# Shaping a nanobody against an EF-hand domain-containing protein

A phenylalanine on a helix marks the site on this target, an EF-hand domain-containing protein. Aspartates lie in the loops on either side, and nearby strands offer both hydrophobic side chains and backbone hydrogen bonds. All structures and binding effects described here are computed, and none has been measured.

Target sequence: MTYAKHNAKRGAKSAAKKYYKHWAESGLGKGNVLMEARGEKIVRQVEIYGTKMVWADEHAHSDDRFLLADQPVSFLDFDEDDEISAREFEAAWKKAREATGYPV

Starting nanobody: DVQLVESGGGLVQAGGSLRLSCAASGFTVGDYNMYWGRQAPGKGREWVSGIKGKTGTIAYASSVKGRFTISRDNAKNTLYLQMNNLKPEDTALYYCARPSSPGTYSLSGNYWGQGTQVTVSS

Folding the sequences together gives this model.
Amino acid sequence: MTYAKHNAKRGAKSAAKKYYKHWAESGLGKGNVLMEARGEKIVRQVEIYGTKMVWADEHAHSDDRFLLADQPVSFLDFDEDDEISAREFEAAWKKAREATGYPV
Amino acid sequence: DVQLVESGGGLVQAGGSLRLSCAASGFTVGDYNMYWGRQAPGKGREWVSGIKGKTGTIAYASSVKGRFTISRDNAKNTLYLQMNNLKPEDTALYYCARPSSPGTYSLSGNYWGQGTQVTVSS
Repeated sequence: MTYAKHNAKRGAKSAAKKYYKHWAESGLGKGNVLMEARGEKIVRQVEIYGTKMVWADEHAHSDDRFLLADQPVSFLDFDEDDEISAREFEAAWKKAREATGYPV
Repeated sequence: DVQLVESGGGLVQAGGSLRLSCAASGFTVGDYNMYWGRQAPGKGREWVSGIKGKTGTIAYASSVKGRFTISRDNAKNTLYLQMNNLKPEDTALYYCARPSSPGTYSLSGNYWGQGTQVTVSS
């Protein structure tokens, strides 16, 4: 397999996707952030603060104050305990899209 | 109240240098991961450089590596960006950012300053 054959960005690997969840705090209160990573890039993100949810991907976002993370994954201090399954991320993504009136 | 105030922007010729400052209040700069980002007119945000609060580990975007240097002065509670060998492509509104909490590194919901404009003429 060659990572260069995918339409991934130059220097990015087309490695298996990884998913993270970490506690978070914002102007919406205390909650959690969930992220989908592809190599060093965050490509989808959900934040949940009680009943309030926001999401972002490479093209759009539900709230201008809550944009997709632009830091490289290695700069984000996730560890093994922060990893979650694709299933858990997808469930949160669907819920956040539904809660903000977007297609699931 | 968390507040970030950027300064030091301006008009500079290509090849020149500028030093940006981000004066912080309401928190201790050394306790948080912090970063500089920039946004050119009509373009999305671009992460430029960051420094981790506890470890002091520094990272740069490839487009600025070798030309820009991030640093901090905890006594002055201030984050800096030294920009050397400036290019027209570096023209942007530069802002500093802090994550919402010490345990949440470099996530959405950051506190941001108003930014300081850097304009590089050819």

Residues are numbered sequentially along each chain. At the start, the binder's W47, K52 and A59 rest against target F75, while binder R45 and K52 form salt bridges with target D70 and D77, respectively. The binder's third antigen-binding loop, CDR3, reaches across the strands. Each variant is built on the best design so far and compared with it, and substitutions carry forward only where stated.

## CDR3 along the target's strands

Binder S108 hydrogen-bonds to the target's Q45 and L67 backbone and leans on its F66, so what does the extra methyl group of S108->T do? It is predicted to be neutral. Threonine holds no steady contact, and binder W47 loses touch with target D70, suggesting that these contacts contribute little in this design.

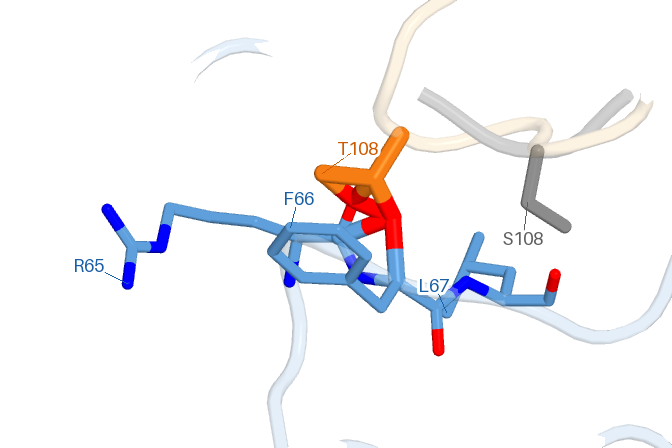
S108->T near target R65, F66 and L67, with the old binder laid onto the new pose (old side chain gray, new orange, target residues blue). Dashes in these pictures mark polar contacts in a single prediction; the text counts only contacts that most of the models share.

What happens with D31->S, S101->L and G103->S, where only S101 has a steady partner, target W23? The variant ranks about the same. L101 lies against target W23 and E25, S103 also meets W23, and binder Y105 gains a hydrogen bond to the target's D77 backbone. S31 stays free, and the added contacts bring no evident advantage.

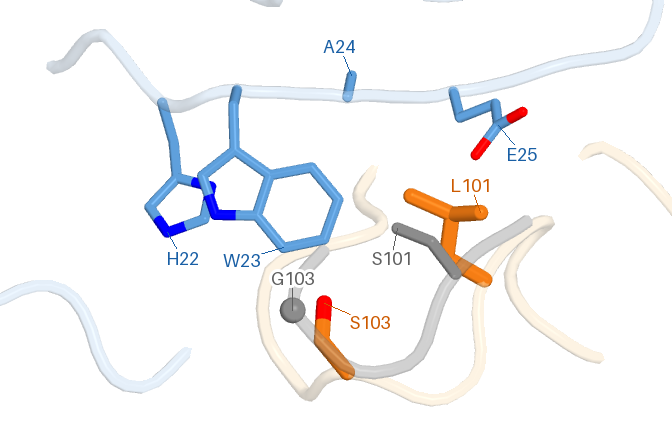
S101->L and G103->S beside target H22, W23, A24 and E25.

Binder G103 has no lasting contact, so does the long side chain of G103->M make a difference? Predicted affinity is essentially unchanged. Methionine reaches target W23 while binder L107 leaves target V33, so gain and loss may cancel.

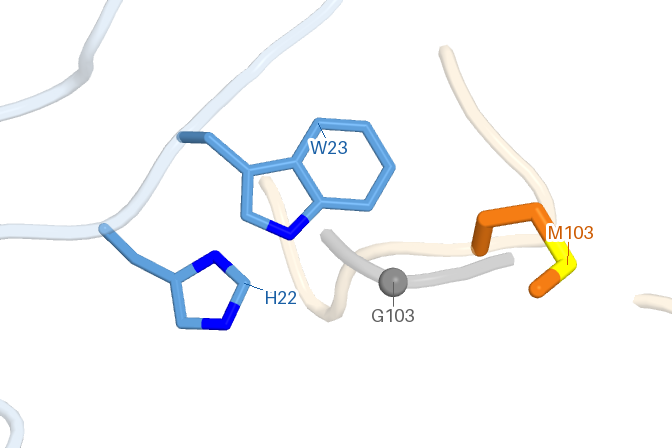
G103->M beside target H22 and W23.

How do S101->N, T104->S and S108->Y fare, replacing residues that respectively lean on target W23, graze H22 and W23, and engage Q45, F66 and L67? Together they are predicted to be neutral. N101 contacts target W23 and A24 and hydrogen-bonds to the W23 backbone, while S104 skims target Q71 and L76. Y108 rests on target S26 and F66, perhaps making up in packing for serine's lost hydrogen bonds.

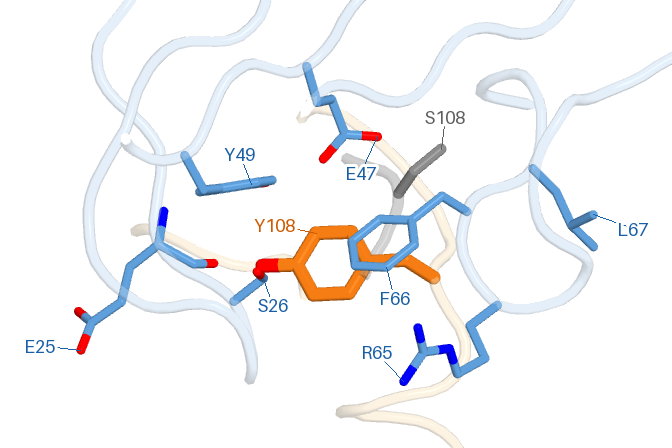
S108->Y among target residues including S26, E47, F66 and L67.

## CDR2 and the middle of CDR3

In CDR2, binder I51 only brushes target F75, so does shortening it with I51->V matter? The ranking hardly moves. Valine brushes the same ring, as fits a peripheral position, although binder L107 loses its contact with target V33.

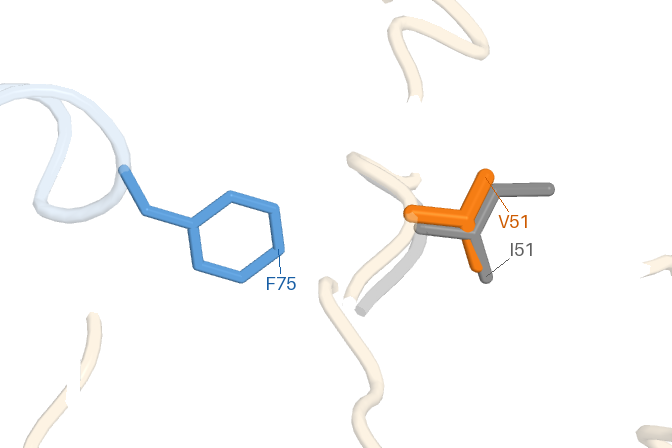
I51->V near target F75.

What does T104->S do alone, removing a methyl group from a residue that grazes target H22 and W23? It is predicted to be neutral. Serine has no steady partner and the pose shifts: binder L107 trades target V33 for Q71, and binder R45 loses its hydrogen bond to the target's L68 backbone. The two arrangements appear comparably favorable.

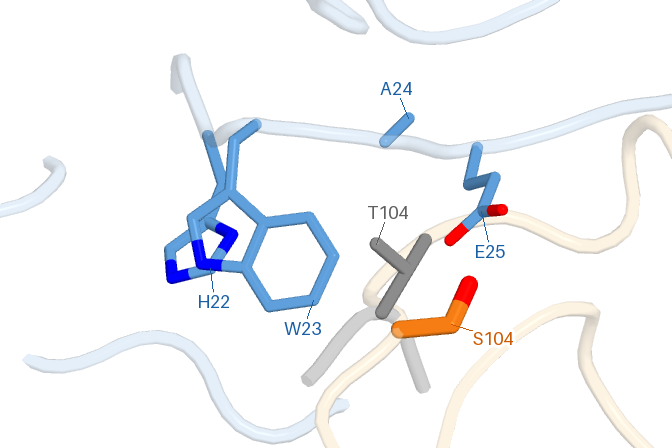
T104->S near target H22, W23, A24 and E25.

Besides that light contact at T104, binder L107 sits on target V33 and M35, and binder G109 skims target R65 and F66. What follows from T104->P, L107->P and G109->E? The combination is predicted to improve binding and becomes the best design so far. P104 lightly touches target H22, L76 and D77, P107 keeps leucine's hydrophobic partners, and E109 hydrogen-bonds to the target's G27 backbone. The prolines may stiffen the loop while glutamate anchors it, but their contributions cannot be separated.

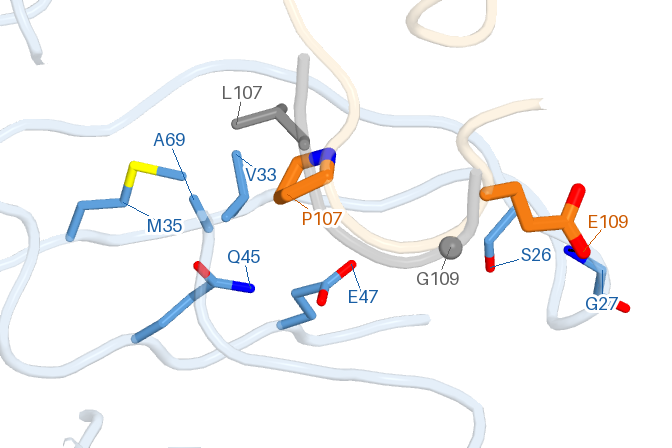
L107->P and G109->E with target residues including G27, V33 and M35.

Binder Y105 now lies against target M35 and L76 and hydrogen-bonds to Q71, while binder G50 grazes target F75 and binder S106 grazes target A24 and E25. How does the design respond to G50->D, Y105->F and S106->G? It ranks far worse, and no reliable complex is modelled. A charge beside the target's ring, a lost tyrosine hydroxyl or a looser loop could each contribute.

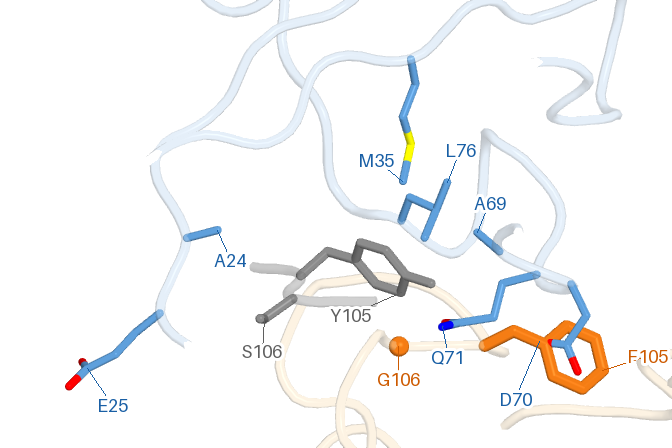
Y105->F and S106->G laid onto the earlier design's pose, near target E25, M35, Q71 and L76.

What if that tyrosine changes through Y105->R, along with I51->L at the edge of target F75 and G103->N at an uncontacted position? Predicted affinity stays about level. R105 contacts target H22 and F78, hydrogen-bonds to H22 and the D77 backbone, and forms a salt bridge with D82. N103 hydrogen-bonds to target H22 and the W23 backbone, L51 stays peripheral, and binder P107 gains target A69. These gains may merely offset the loss of tyrosine's contacts.

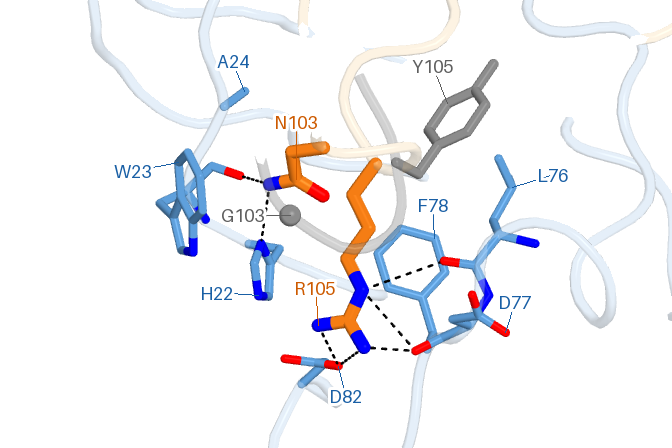
Y105->R and G103->N with target residues including H22, W23, D77, F78 and D82.

In CDR1, binder Y35 hydrogen-bonds to target D70 and rests on D70, Q71 and F75. What comes of Y35->R, joined by P99->Y at a position without steady contact and Y105->P beside target M35, Q71 and L76? The predicted effect is negative. R35 forms a salt bridge with target D70, Y99 meets target Q71 and F75, and P105 meets target H22, L76 and F78. However, binder Y95 loses its own hydrogen bond to D70, so the salt bridge may be a poor exchange for the tyrosine contacts, though no substitution is isolated.

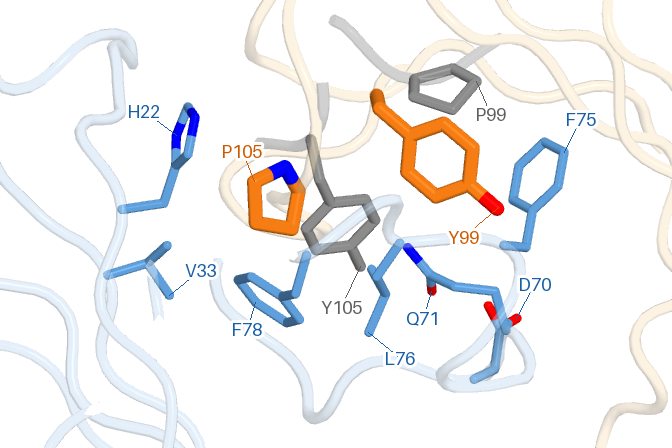
Y105->P and P99->Y with target residues including H22, Q71, F75, L76 and F78.

## Around the target's helix and the loop before it

Binder G50 just reaches target F75, so what does a small polar side chain, G50->S, do there? It is predicted to impair binding severely, leaving no dependable pose. Since serine is so small, the likely explanation is very limited room or a backbone shape that needs glycine.

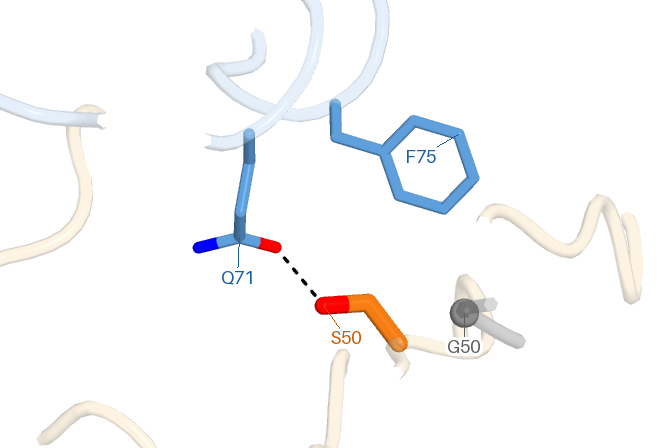
G50->S near target Q71 and F75.

How does a hydrophobic side chain, G50->L, fare beside the same aromatic ring? Predicted affinity is far lower, and the binder cannot be placed with confidence. Leucine often pairs well with phenylalanine, so the obstacle seems to be geometry more than polarity.

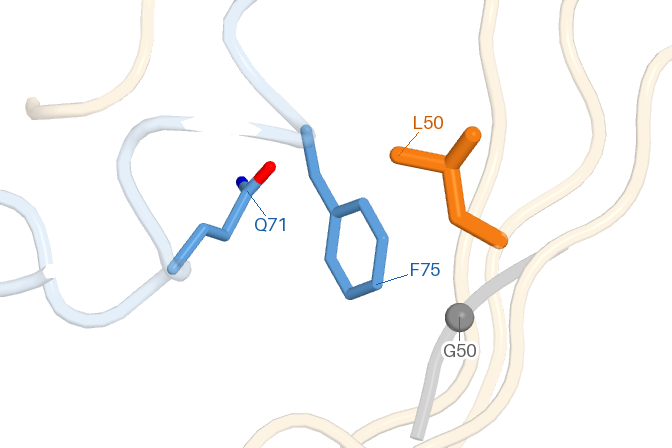
G50->L near target Q71 and F75.

Binder K52 lies along target F75, hydrogen-bonds to the S74 and F75 backbone, and pairs with D77. What does the aromatic substitution K52->F bring? It is predicted to be strongly deleterious, with no trustworthy pose. Phenylalanine can neither donate those hydrogen bonds nor balance aspartate's charge, which probably explains the loss.

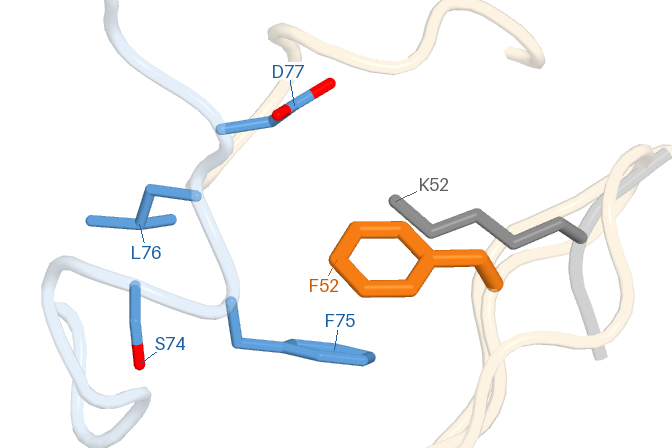
K52->F beside target S74, F75, L76 and D77.

Binder S108 now hydrogen-bonds to target E47 and touches F66, binder S106 skims target A24 and E25, and binder E109 holds the target's G27 backbone. What about S106->I, S108->R and E109->D? The variant ranks worse. I106 grazes target V33, R108 lies on target F66 and L67, and D109 touches target S26. The hydrogen bonds to E47 and G27 vanish, as do those from binder Y35 and Y95 to target D70, suggesting that the altered loop disturbs the wider interface.

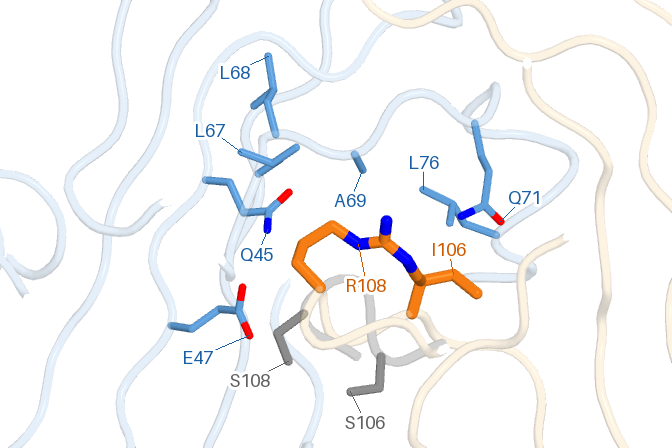
S108->R and S106->I with target residues including Q45, E47, L67 and Q71.

What results from G50->Y, S106->R and P107->F, which enlarge residues that respectively brush target F75, skim A24 and E25, and sit on V33 and M35? The predicted effect is strongly negative, and no convincing complex emerges. Losing G50 could suffice, so little can be inferred about the other two substitutions.

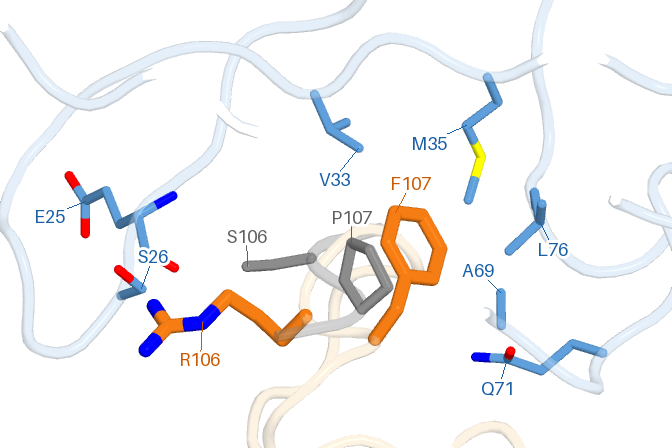
P107->F and S106->R with target residues including E25, V33 and M35.

How does beta-branched isoleucine, G50->I, fare where glycine grazes target F75? It ranks far worse, with the binder's placement left uncertain. As with serine and leucine, the position appears unable to accommodate a side chain.

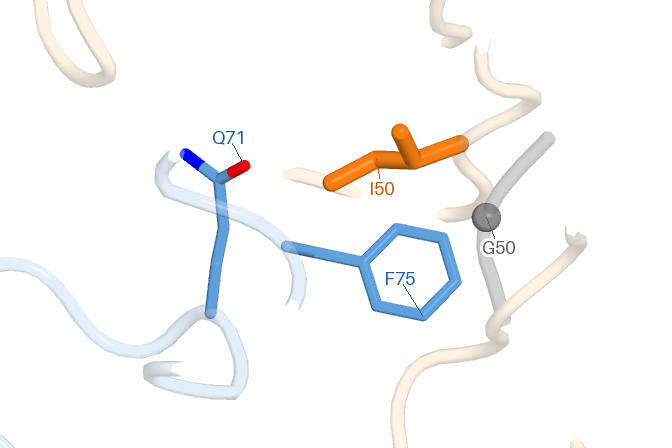
G50->I near target Q71 and F75.

Further along CDR2, binder I58 has no steady target contact, so what does I58->P change? It is predicted to be beneficial and joins the best design so far. Proline has no steady contact either, so contacts do not explain the gain; it may restrain CDR2 in a useful shape.

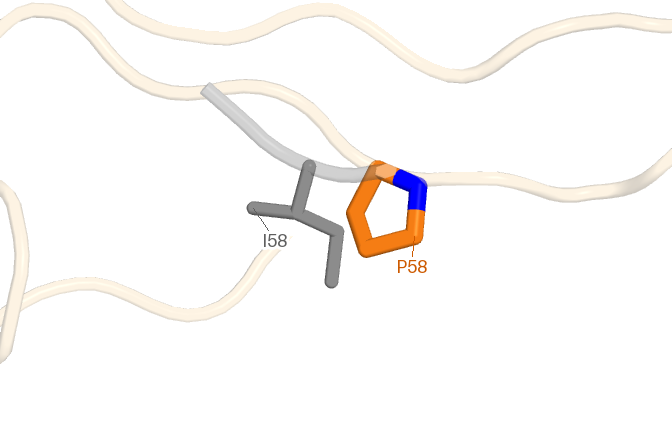
I58->P, with no target residue close enough to be drawn.

## CDR3 near the target's tryptophan

Binder P104 now rests on target W23 and shares a backbone hydrogen bond with E25. Binder E109 contacts target S26 and F66, bonds to the G27 backbone and pairs with R65, whereas binder P102 is free. Where do P102->I, P104->D and E109->Y lead? Predicted affinity is far lower. I102 only grazes target W23, Y109 only grazes target R65 and F66, and D104 sits near the like-charged target D77. Binder Y105 gains target H22, but binder R45 and S106 lose hydrogen bonds to the target's backbone. Repulsion and lost anchoring are both plausible causes.

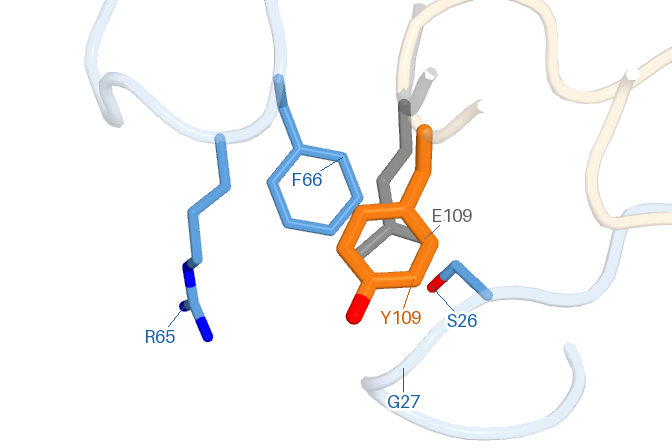
E109->Y beside target S26, G27, R65 and F66.

Binder G103 still lacks a steady partner, so what does G103->L do? It is predicted to improve binding and is kept. Leucine makes no lasting contact itself, but binder S101 now meets target E25 and binder P104 meets target A24, while binder S100 loses its hydrogen bond to the E25 backbone. The benefit may come from a resettled loop. Methionine was neutral here before the prolines arrived, so either side-chain shape or context may matter.

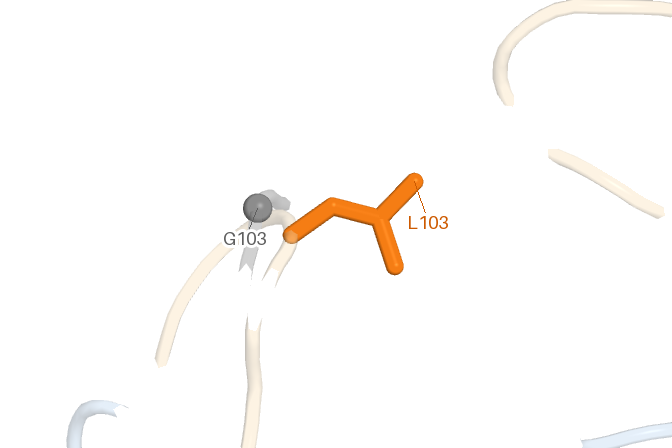
G103->L, with no target residue close enough to be drawn.

## The interface as a whole

The overall best design carries I58->P, G103->L, T104->P, L107->P and G109->E. It ranks far better than the start, and its interface is predicted with confidence.

Final nanobody: DVQLVESGGGLVQAGGSLRLSCAASGFTVGDYNMYWGRQAPGKGREWVSGIKGKTGTPAYASSVKGRFTISRDNAKNTLYLQMNNLKPEDTALYYCARPSSPLPYSPSENYWGQGTQVTVSS

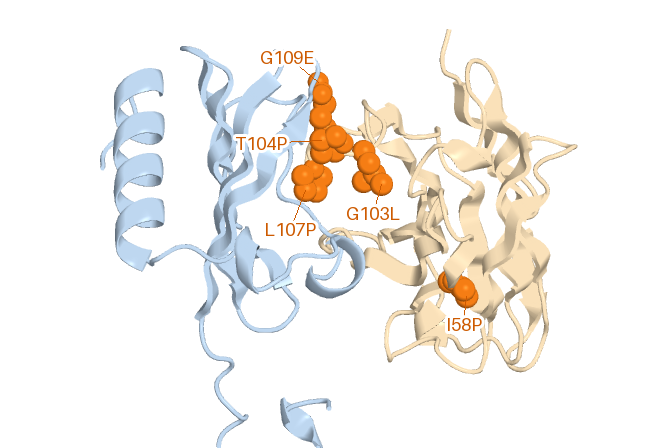
The final complex, with the target pale blue, the binder pale orange and side chains that differ from the start as orange spheres.

Around the target's helix, the predictions favor aromatic packing combined with partners for the aspartates. Binder W47 covers target D70, Q71, P72 and F75, binder Y35 and Y95 hydrogen-bond to D70, and the positively charged binder R45 and K52 pair with D70 and D77. Glycine is strongly preferred at binder position 50.

Along the strands, they favor a proline-rich CDR3 with polar anchors. Binder P104 and S106 bond backbone to backbone with target E25, and binder P107 fits against the hydrophobic target V33, M35 and L76. Binder E109 holds the target's G27 backbone, and binder S108 bonds to target Q45 and E47, although that position tolerated threonine early on. Proline at binder position 58 and leucine at 103 appear to help indirectly.

The predictions argue against adding a side chain at binder position 50 or trading K52 for an aromatic ring. With less certainty, because the substitutions came in groups, they also discourage an acid at binder position 104, the loss of E109, and changes that break the tyrosine hydrogen bonds to target D70.